# Design review: a nanobody against ADP-ribosylation/crystallin J1

The target was ADP-ribosylation/crystallin J1 from Clostridia.

Target sequence: MILYRPVGSKELELIKKSNYRRFPPRLAEQPIFYPVLNEQYATEIASSWNVKYNEDHRGYVTKFEVDDQYCGQFEVHQVGGPHHKELWVPAEKLDEFNEHIIGEIHIISEFSDR

Starting nanobody, numbered sequentially along the chain: EVQLVESGGGLVQPGGSLTLSCAASGFTFRLFVMAWYRQAPGKKRELVAGVTSGGSTRYMDSVKGRFTISRDNAKNSVYLQMNSLRAEDTAVYYCAARFFLDLDSLYWGQGTLVTVSS

Predicted structure:
Amino acid sequence: MILYRPVGSKELELIKKSNYRRFPPRLAEQPIFYPVLNEQYATEIASSWNVKYNEDHRGYVTKFEVDDQYCGQFEVHQVGGPHHKELWVPAEKLDEFNEHIIGEIHIISEFSDR
Amino acid sequence: EVQLVESGGGLVQPGGSLTLSCAASGFTFRLFVMAWYRQAPGKKRELVAGVTSGGSTRYMDSVKGRFTISRDNAKNSVYLQMNSLRAEDTAVYYCAARFFLDLDSLYWGQGTLVTVSS
Repeated sequence: MILYRPVGSKELELIKKSNYRRFPPRLAEQPIFYPVLNEQYATEIASSWNVKYNEDHRGYVTKFEVDDQYCGQFEVHQVGGPHHKELWVPAEKLDEFNEHIIGEIHIISEFSDR
Repeated sequence: EVQLVESGGGLVQPGGSLTLSCAASGFTFRLFVMAWYRQAPGKKRELVAGVTSGGSTRYMDSVKGRFTISRDNAKNSVYLQMNSLRAEDTAVYYCAARFFLDLDSLYWGQGTLVTVSS
């Protein structure tokens, strides 16, 4: 299953430190990890929300593949318009989720307001 | 200013019922995913139930069939109907709000205590 995740610079650095293999653990205040189902949704977040509100005004889109059978346990939630589809992965399952990523996490786009 | 105000907590016997309410203000309610979380002593805060503006819901396994989340977009309110309560449901229950474009942050209420005891 091909998934996307918009990330900021801090999360991107941790992905790089994992040799592009793992998303970092959630903070205590972040009980859910949200991969998204389409590039358009991830791009909207990275290019508008993350650029506007992140400390360094940067956003990135990541693309990765997860084993289809494993990913089937997570329901798809539409949280806005038709393309605003995401998975809700409990933070305590993120270590397991990372083990089912096939290959590397790719950075496919980057954005800034400068 | 974002505000989430929970109410409806209290002491209840096993098998009893409670309805929790959360009144929201300071944001465009329909653009937010709403949820109830709970935290028991010595445990991590965990998702109990969530609801999208379109009405899609998710429940933790231990509450399925017993708890129902709902929202009223006209009243900017979210509710948790808790039936067949058990001792293990004892926790502080928190209302939470997530803007649909913000994948990293939640707004939290102050919490309301639910105690299930004989």

All structures and binding outcomes here were computed, and nothing was measured in an experiment.

## F99L + F100W

Predicted binding was much weaker with F99L + F100W than with the starting nanobody, the first parent. In CDR3, L99 still rested against the target's W49. W100 kept the backbone hydrogen bond to target Y41 and the packing on V79 and H84, and it also packed against Y41. The binder's L101 lost contact with target E44, while T52 and S53 in CDR2 gained hydrogen bonds to the target backbone at Q78 and V79, respectively.

These contacts did not explain so large a decline. The loss of a ring at 99 or the added bulk at 100 may have mattered, but neither was tested alone.

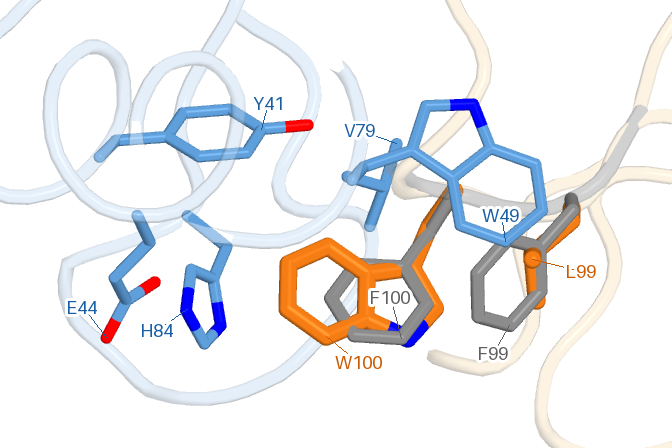
F99L + F100W near target Y41, W49, V79 and H84, with old side chains in gray, new ones in orange and target residues in blue. These views use one predicted model apiece and draw its polar contacts as dashes; the text counts only contacts that most of the models share.

## L101I + D104R

The CDR3 mutant L101I + D104R was a far poorer predicted binder. In the parent, L101 lay against a helical patch of the target formed by Y41, E44, I45 and W49. The binder's D104 made salt bridges with target R5 and R26 and a backbone hydrogen bond to Q30, despite sitting near the like charge of E11.

The mutant could not be placed reliably on the target. Putting a positive charge beside the target's arginines was a plausible cause, although isoleucine, which branches closer to the backbone than leucine, may also have fitted poorly.

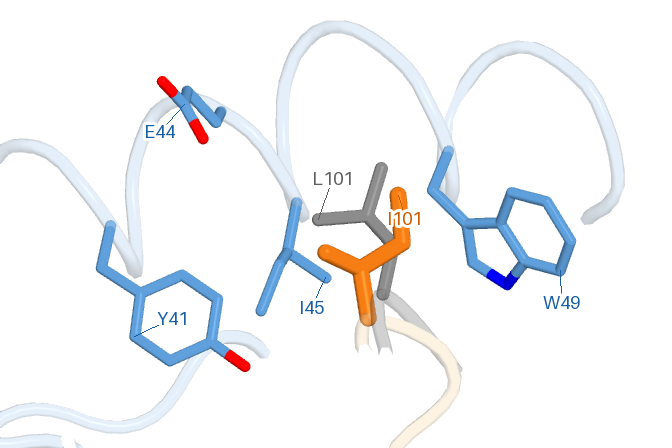
L101I with target Y41, E44, I45 and W49.

## G50D

G50D, in CDR2, was predicted to be harmful. Glycine had only grazed the target's W88, whereas aspartate packed against it. The added contact probably came at a price, because a carboxylate pressed against an aromatic ring gives up water, and this one gained no hydrogen bond or salt bridge to the target in return.

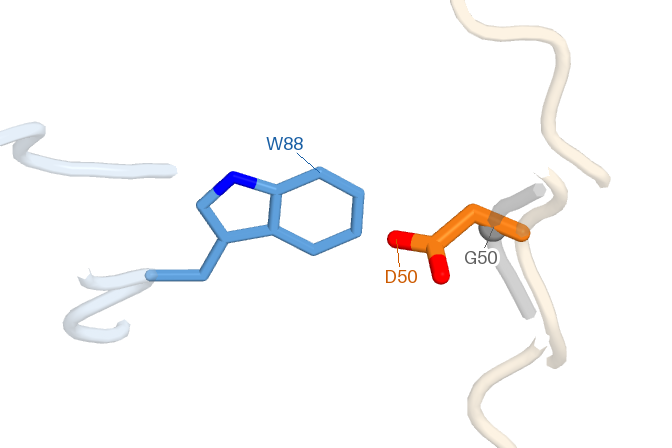
G50D beside target W88.

## D102S

Predicted affinity decreased with D102S. Serine touched the target's W49 as aspartate had, but its CDR3 neighbors suffered: L101 came away from W49, and L103 lost its backbone hydrogen bond to target R26. This suggested that aspartate helped hold the loop in a shape that presented both leucines to the target. The starting nanobody remained the parent.

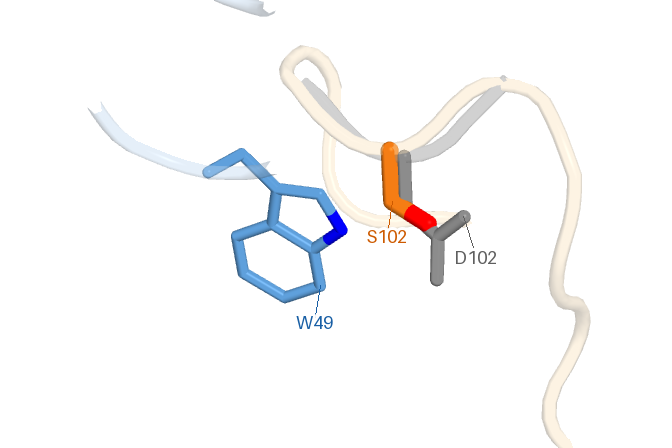
D102S next to target W49.

## G54V

G54V made a better predicted binder and became the new parent. The CDR2 glycine had made no consistent contact with the target, while valine packed against its Q78. Nearby, the binder's T52 gained both packing on Q78 and a hydrogen bond to its backbone, and the binder's R58 gained a hydrogen bond to the backbone of target W88.

Valine offered a small nonpolar surface suited to the aliphatic part of a glutamine. Replacing a flexible glycine may also have steadied CDR2, which would fit the gains at neighboring positions.

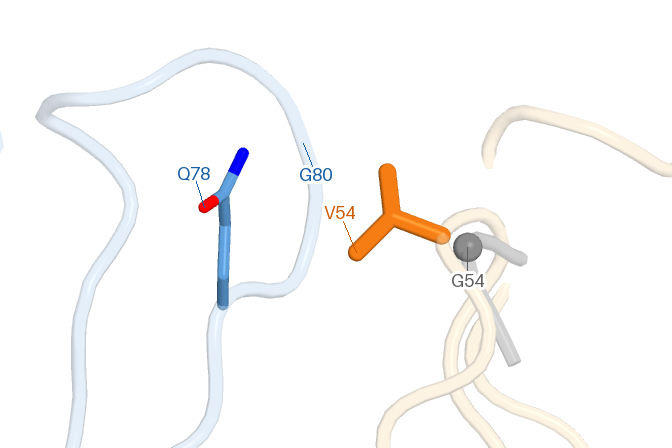
G54V with target Q78 and G80.

## F99Y + F100P

Added to G54V, F99Y + F100P increased predicted affinity, and both mutations were carried forward. Y99 kept an aromatic ring against target W49. P100 preserved the backbone hydrogen bond to target Y41 and the packing on V79, but no longer reached H84. Elsewhere, the binder's L47 gained packing on target W88, its R58 packed on target H77, and its R98 formed a hydrogen bond to target Y34.

A large ring at 100 thus appeared dispensable. Proline may have restrained CDR3 in a useful conformation, but its contribution could not be separated from that of the tyrosine.

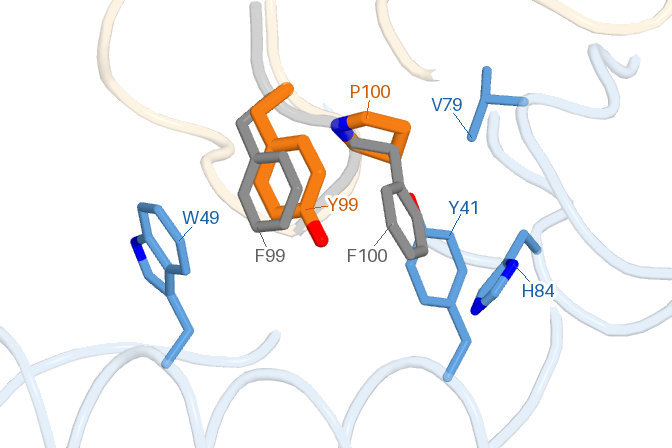
F99Y + F100P among target Y41, W49, V79 and H84.

## P100M + L101M

P100M + L101M was predicted to be harmless but brought no clear gain, so the parent was kept. M100 retained the backbone hydrogen bond to target Y41 and packed on H84 instead of V79. M101 still covered target E44, I45 and W49, though it lacked leucine's packing on Y41.

Flexible hydrophobic side chains seemed acceptable in this part of CDR3, at least as a pair. A gain at one position could also have masked a loss at the other.

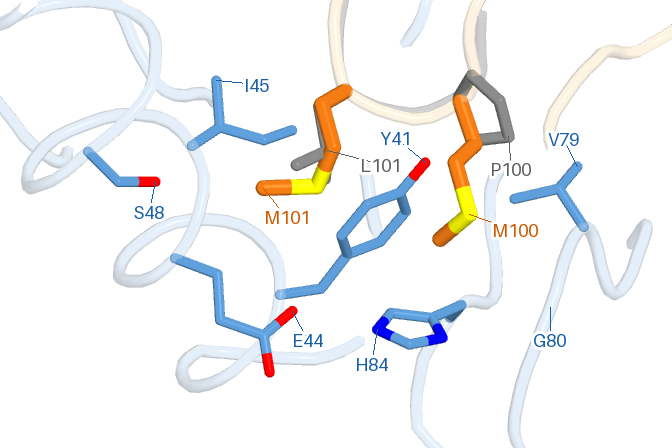
P100M + L101M with target residues including Y41, E44, I45, V79 and H84.

## D102S on the G54V + F99Y + F100P parent

In this background, D102S made predicted binding much weaker. Serine again stayed against the target's W49, and the binder's L103 again lost its backbone hydrogen bond to target R26. This time the binder's L101 parted from target I45 as well as W49. Similar damage in two backgrounds strengthened the inference that D102 supported the loop around it.

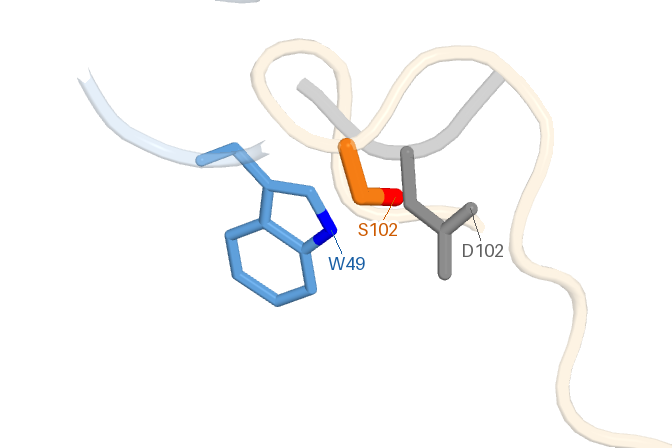
D102S and target W49 in the G54V + F99Y + F100P background.

## R58H

R58H, in CDR2, was predicted to be helpful and joined the parent. Histidine kept the packing that arginine had made on target H77 and W88, and added a hydrogen bond to target E75. A compact ring with polar nitrogens probably suited this spot because it could lie against aromatic neighbors while addressing the carboxylate. Arginine, despite its positive charge, had shown no salt bridge to E75.

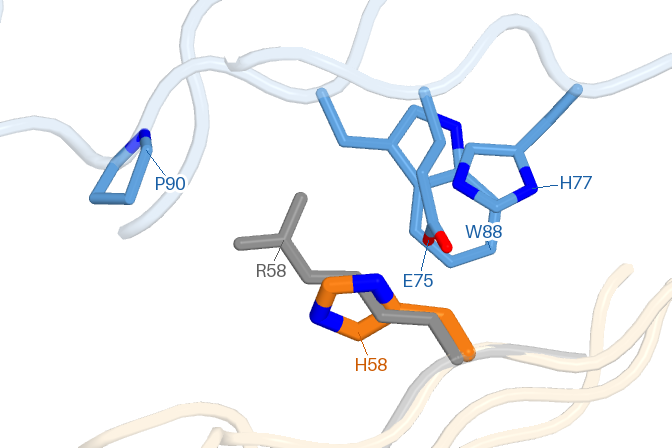
R58H with target E75, H77, W88 and P90.

## R98S

Predicted affinity fell sharply with R98S. In the parent, this CDR3 arginine formed a salt bridge with target E86, and both packed against and hydrogen-bonded to target Y34. With serine, no dependable binding arrangement emerged. A short, neutral side chain presumably could supply neither the reach nor the charge, and as a single mutation this pointed to R98 as an anchor.

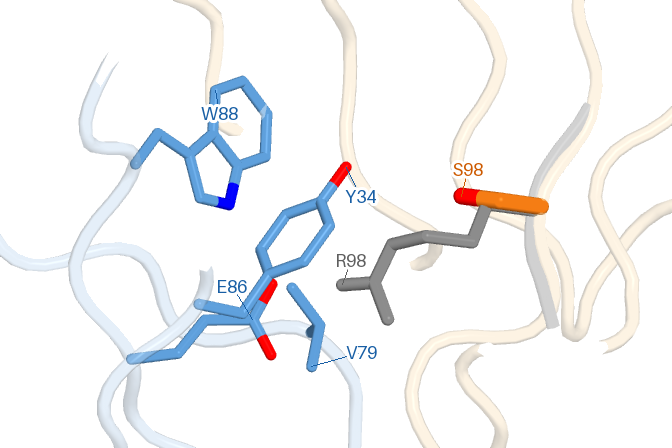
R98S, overlaid on the parent's pose, with target Y34, V79, E86 and W88.

## T52H + L103V

T52H + L103V was predicted to be very harmful. In CDR2, T52 had hydrogen-bonded to the backbone of target Q78 and nestled against Q78, V79 and W88. In CDR3, L103 had packed among target P6, Y34 and I45, with its backbone bonded to R26.

The mutant's position on the target was too uncertain to assign new contacts. Histidine may have been too large for the first site, or valine too short for the second, and the pair left the cause unresolved.

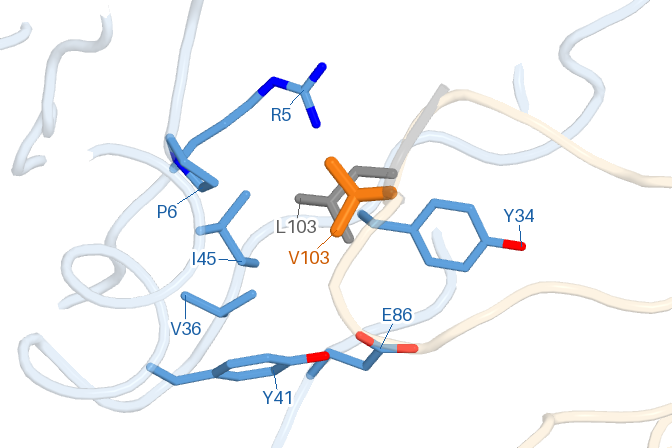
L103V amid target residues including P6, Y34, V36 and I45.

## S56R + Y99G

A far poorer predicted binder resulted from S56R + Y99G. In CDR2, arginine exchanged serine's hydrogen bond to target H77 for a hydrogen bond and packing with Q78, and the binder's V54 gained contact with target G80. In CDR3, glycine gave up the packing on target W49, while P100 lost target V79 and L101 lost target Y41.

Removing the ring and loosening the backbone could explain these losses along CDR3, although a cost from S56R could not be excluded.

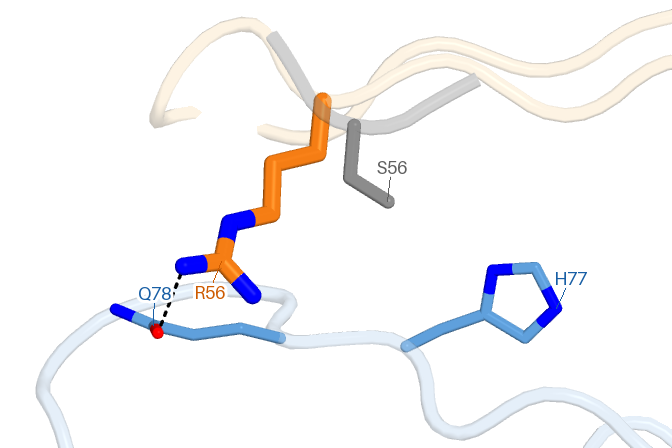
S56R beside target H77 and Q78.

## H58T + D102I

With H58T + D102I, predicted binding was much weaker. T58 still packed on target H77 and W88 but lacked the hydrogen bond to E75. I102 remained against target W49, yet the backbone hydrogen bond from binder L103 to target R26 disappeared, as it had with serine. Packing was also lost between binder T52 and target Q78, and between binder L106 and target P31. Both CDR2 and CDR3 shed contacts, so either mutation could have contributed.

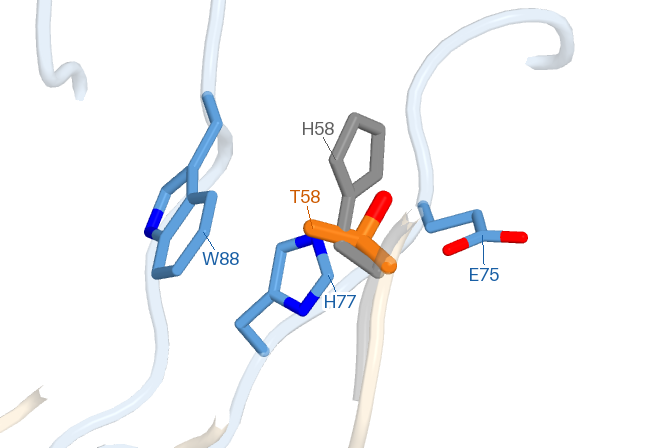
H58T with target E75, H77 and W88.

## D102V

D102V alone greatly decreased predicted affinity. Valine packed on target W49, and the binder's D104 gained packing on target Q30. However, the binder's L101 lost W49, its L103 lost the backbone hydrogen bond to target R26, and its L106 lost target P31.

A hydrophobic residue might have seemed a natural partner for tryptophan, but serine, isoleucine and valine all kept that contact while the bond to R26 vanished. Aspartate's value therefore probably lay in its effect on loop shape or in its charge.

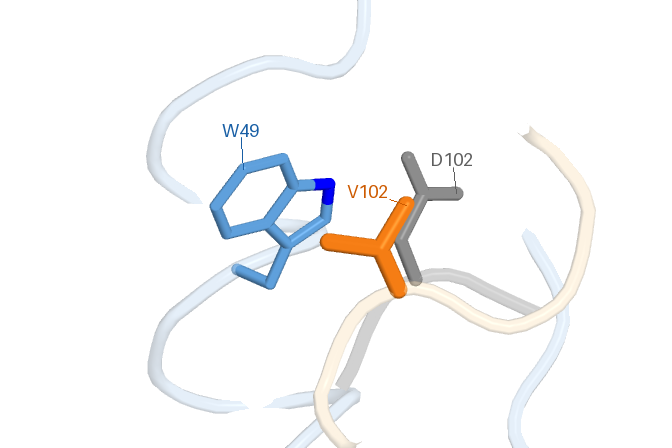
D102V against target W49.

## V33K

V33K, in CDR1, was predicted to be strongly harmful. Valine had sat against the target's V79 and W88, and the lysine mutant yielded no trustworthy model of the complex. A long, charged side chain was probably hard to accommodate on that nonpolar surface, where a small hydrophobic one had fitted.

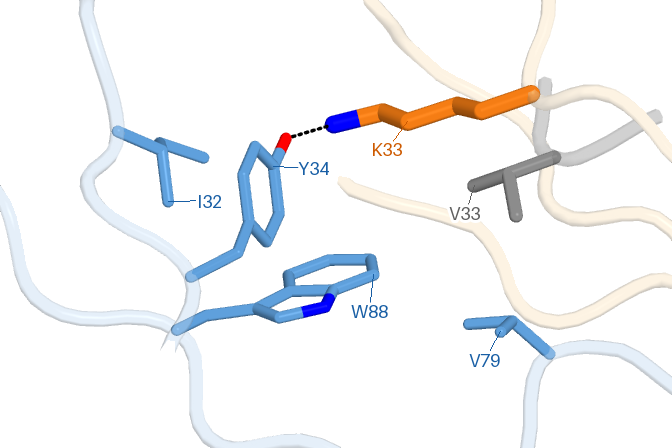
V33K with target I32, Y34, V79 and W88.

## S53R

S53R weakened predicted binding and was not kept. The CDR2 serine had hydrogen-bonded to the backbone of target V79, whereas arginine packed on target G80 instead. Contact between a long, mobile side chain and a glycine was probably a poor substitute for a short, directed hydrogen bond.

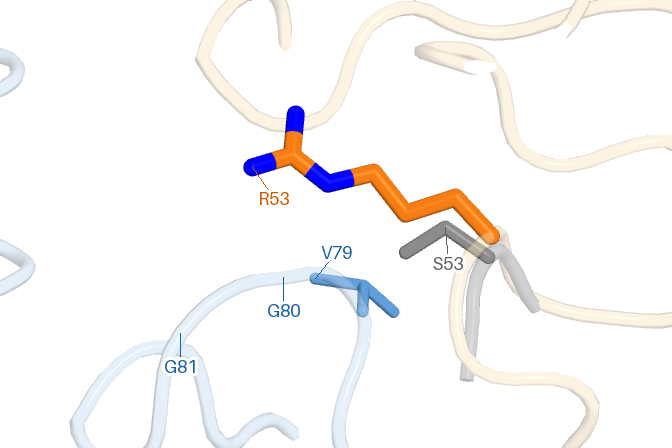
S53R near target V79, G80 and G81.

## G54V + R58H + F99Y + F100P

The best design overall carried G54V + R58H + F99Y + F100P. It was a far better predicted binder than the starting nanobody, and its interface was modelled with confidence.

Final sequence: EVQLVESGGGLVQPGGSLTLSCAASGFTFRLFVMAWYRQAPGKKRELVAGVTSVGSTHYMDSVKGRFTISRDNAKNSVYLQMNSLRAEDTAVYYCAARYPLDLDSLYWGQGTLVTVSS

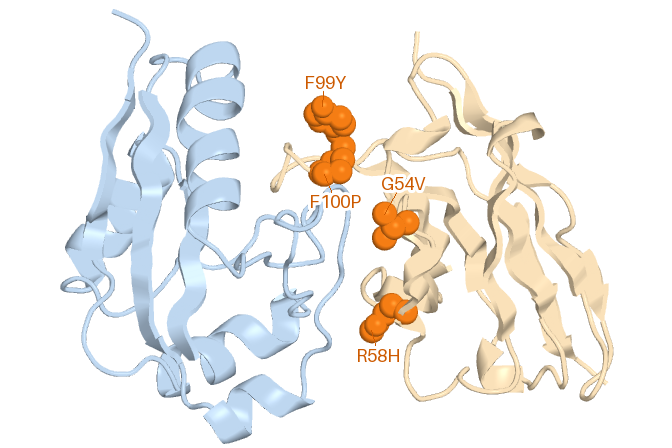
The final complex, with the target in pale blue, the binder in pale orange and the side chains of G54V + R58H + F99Y + F100P as orange spheres.

## What this target wants from a binder

The predictions favored a CDR3 that combined charged anchors with hydrophobic packing. R98 engaged target Y34 and E86, and D102 appeared to organize the loop, with single mutations supporting the importance of both. Evidence from paired mutations was less direct, but favored an aromatic residue at 99 against target W49, leucine at 103 among target P6, Y34 and I45, and aspartate at 104 facing target R5 and R26. At 100 and 101, proline and leucine served about as well as a pair of methionines.

Along the target's E75 to V79 stretch and its W88, the predictions favored compact binder side chains: valine at 33 and 54 for packing, threonine at 52 and serine at 53 for hydrogen bonds to the target backbone, and histidine at 58 to reach E75. The framework residues Y37, L47 and W108 covered target P31 and I32, but were never varied.

The predictions argued against adding charge at binder positions 33 and 50 beside target W88, placing arginine at 53, shortening R98 or replacing D102 with serine or a branched hydrophobic residue. Reversing the charge at 104 and removing the ring at 99 also looked risky. Several poorer predicted binders kept or even gained contact at the mutated position, so each mutation was best judged together with its effect on the rest of the loop.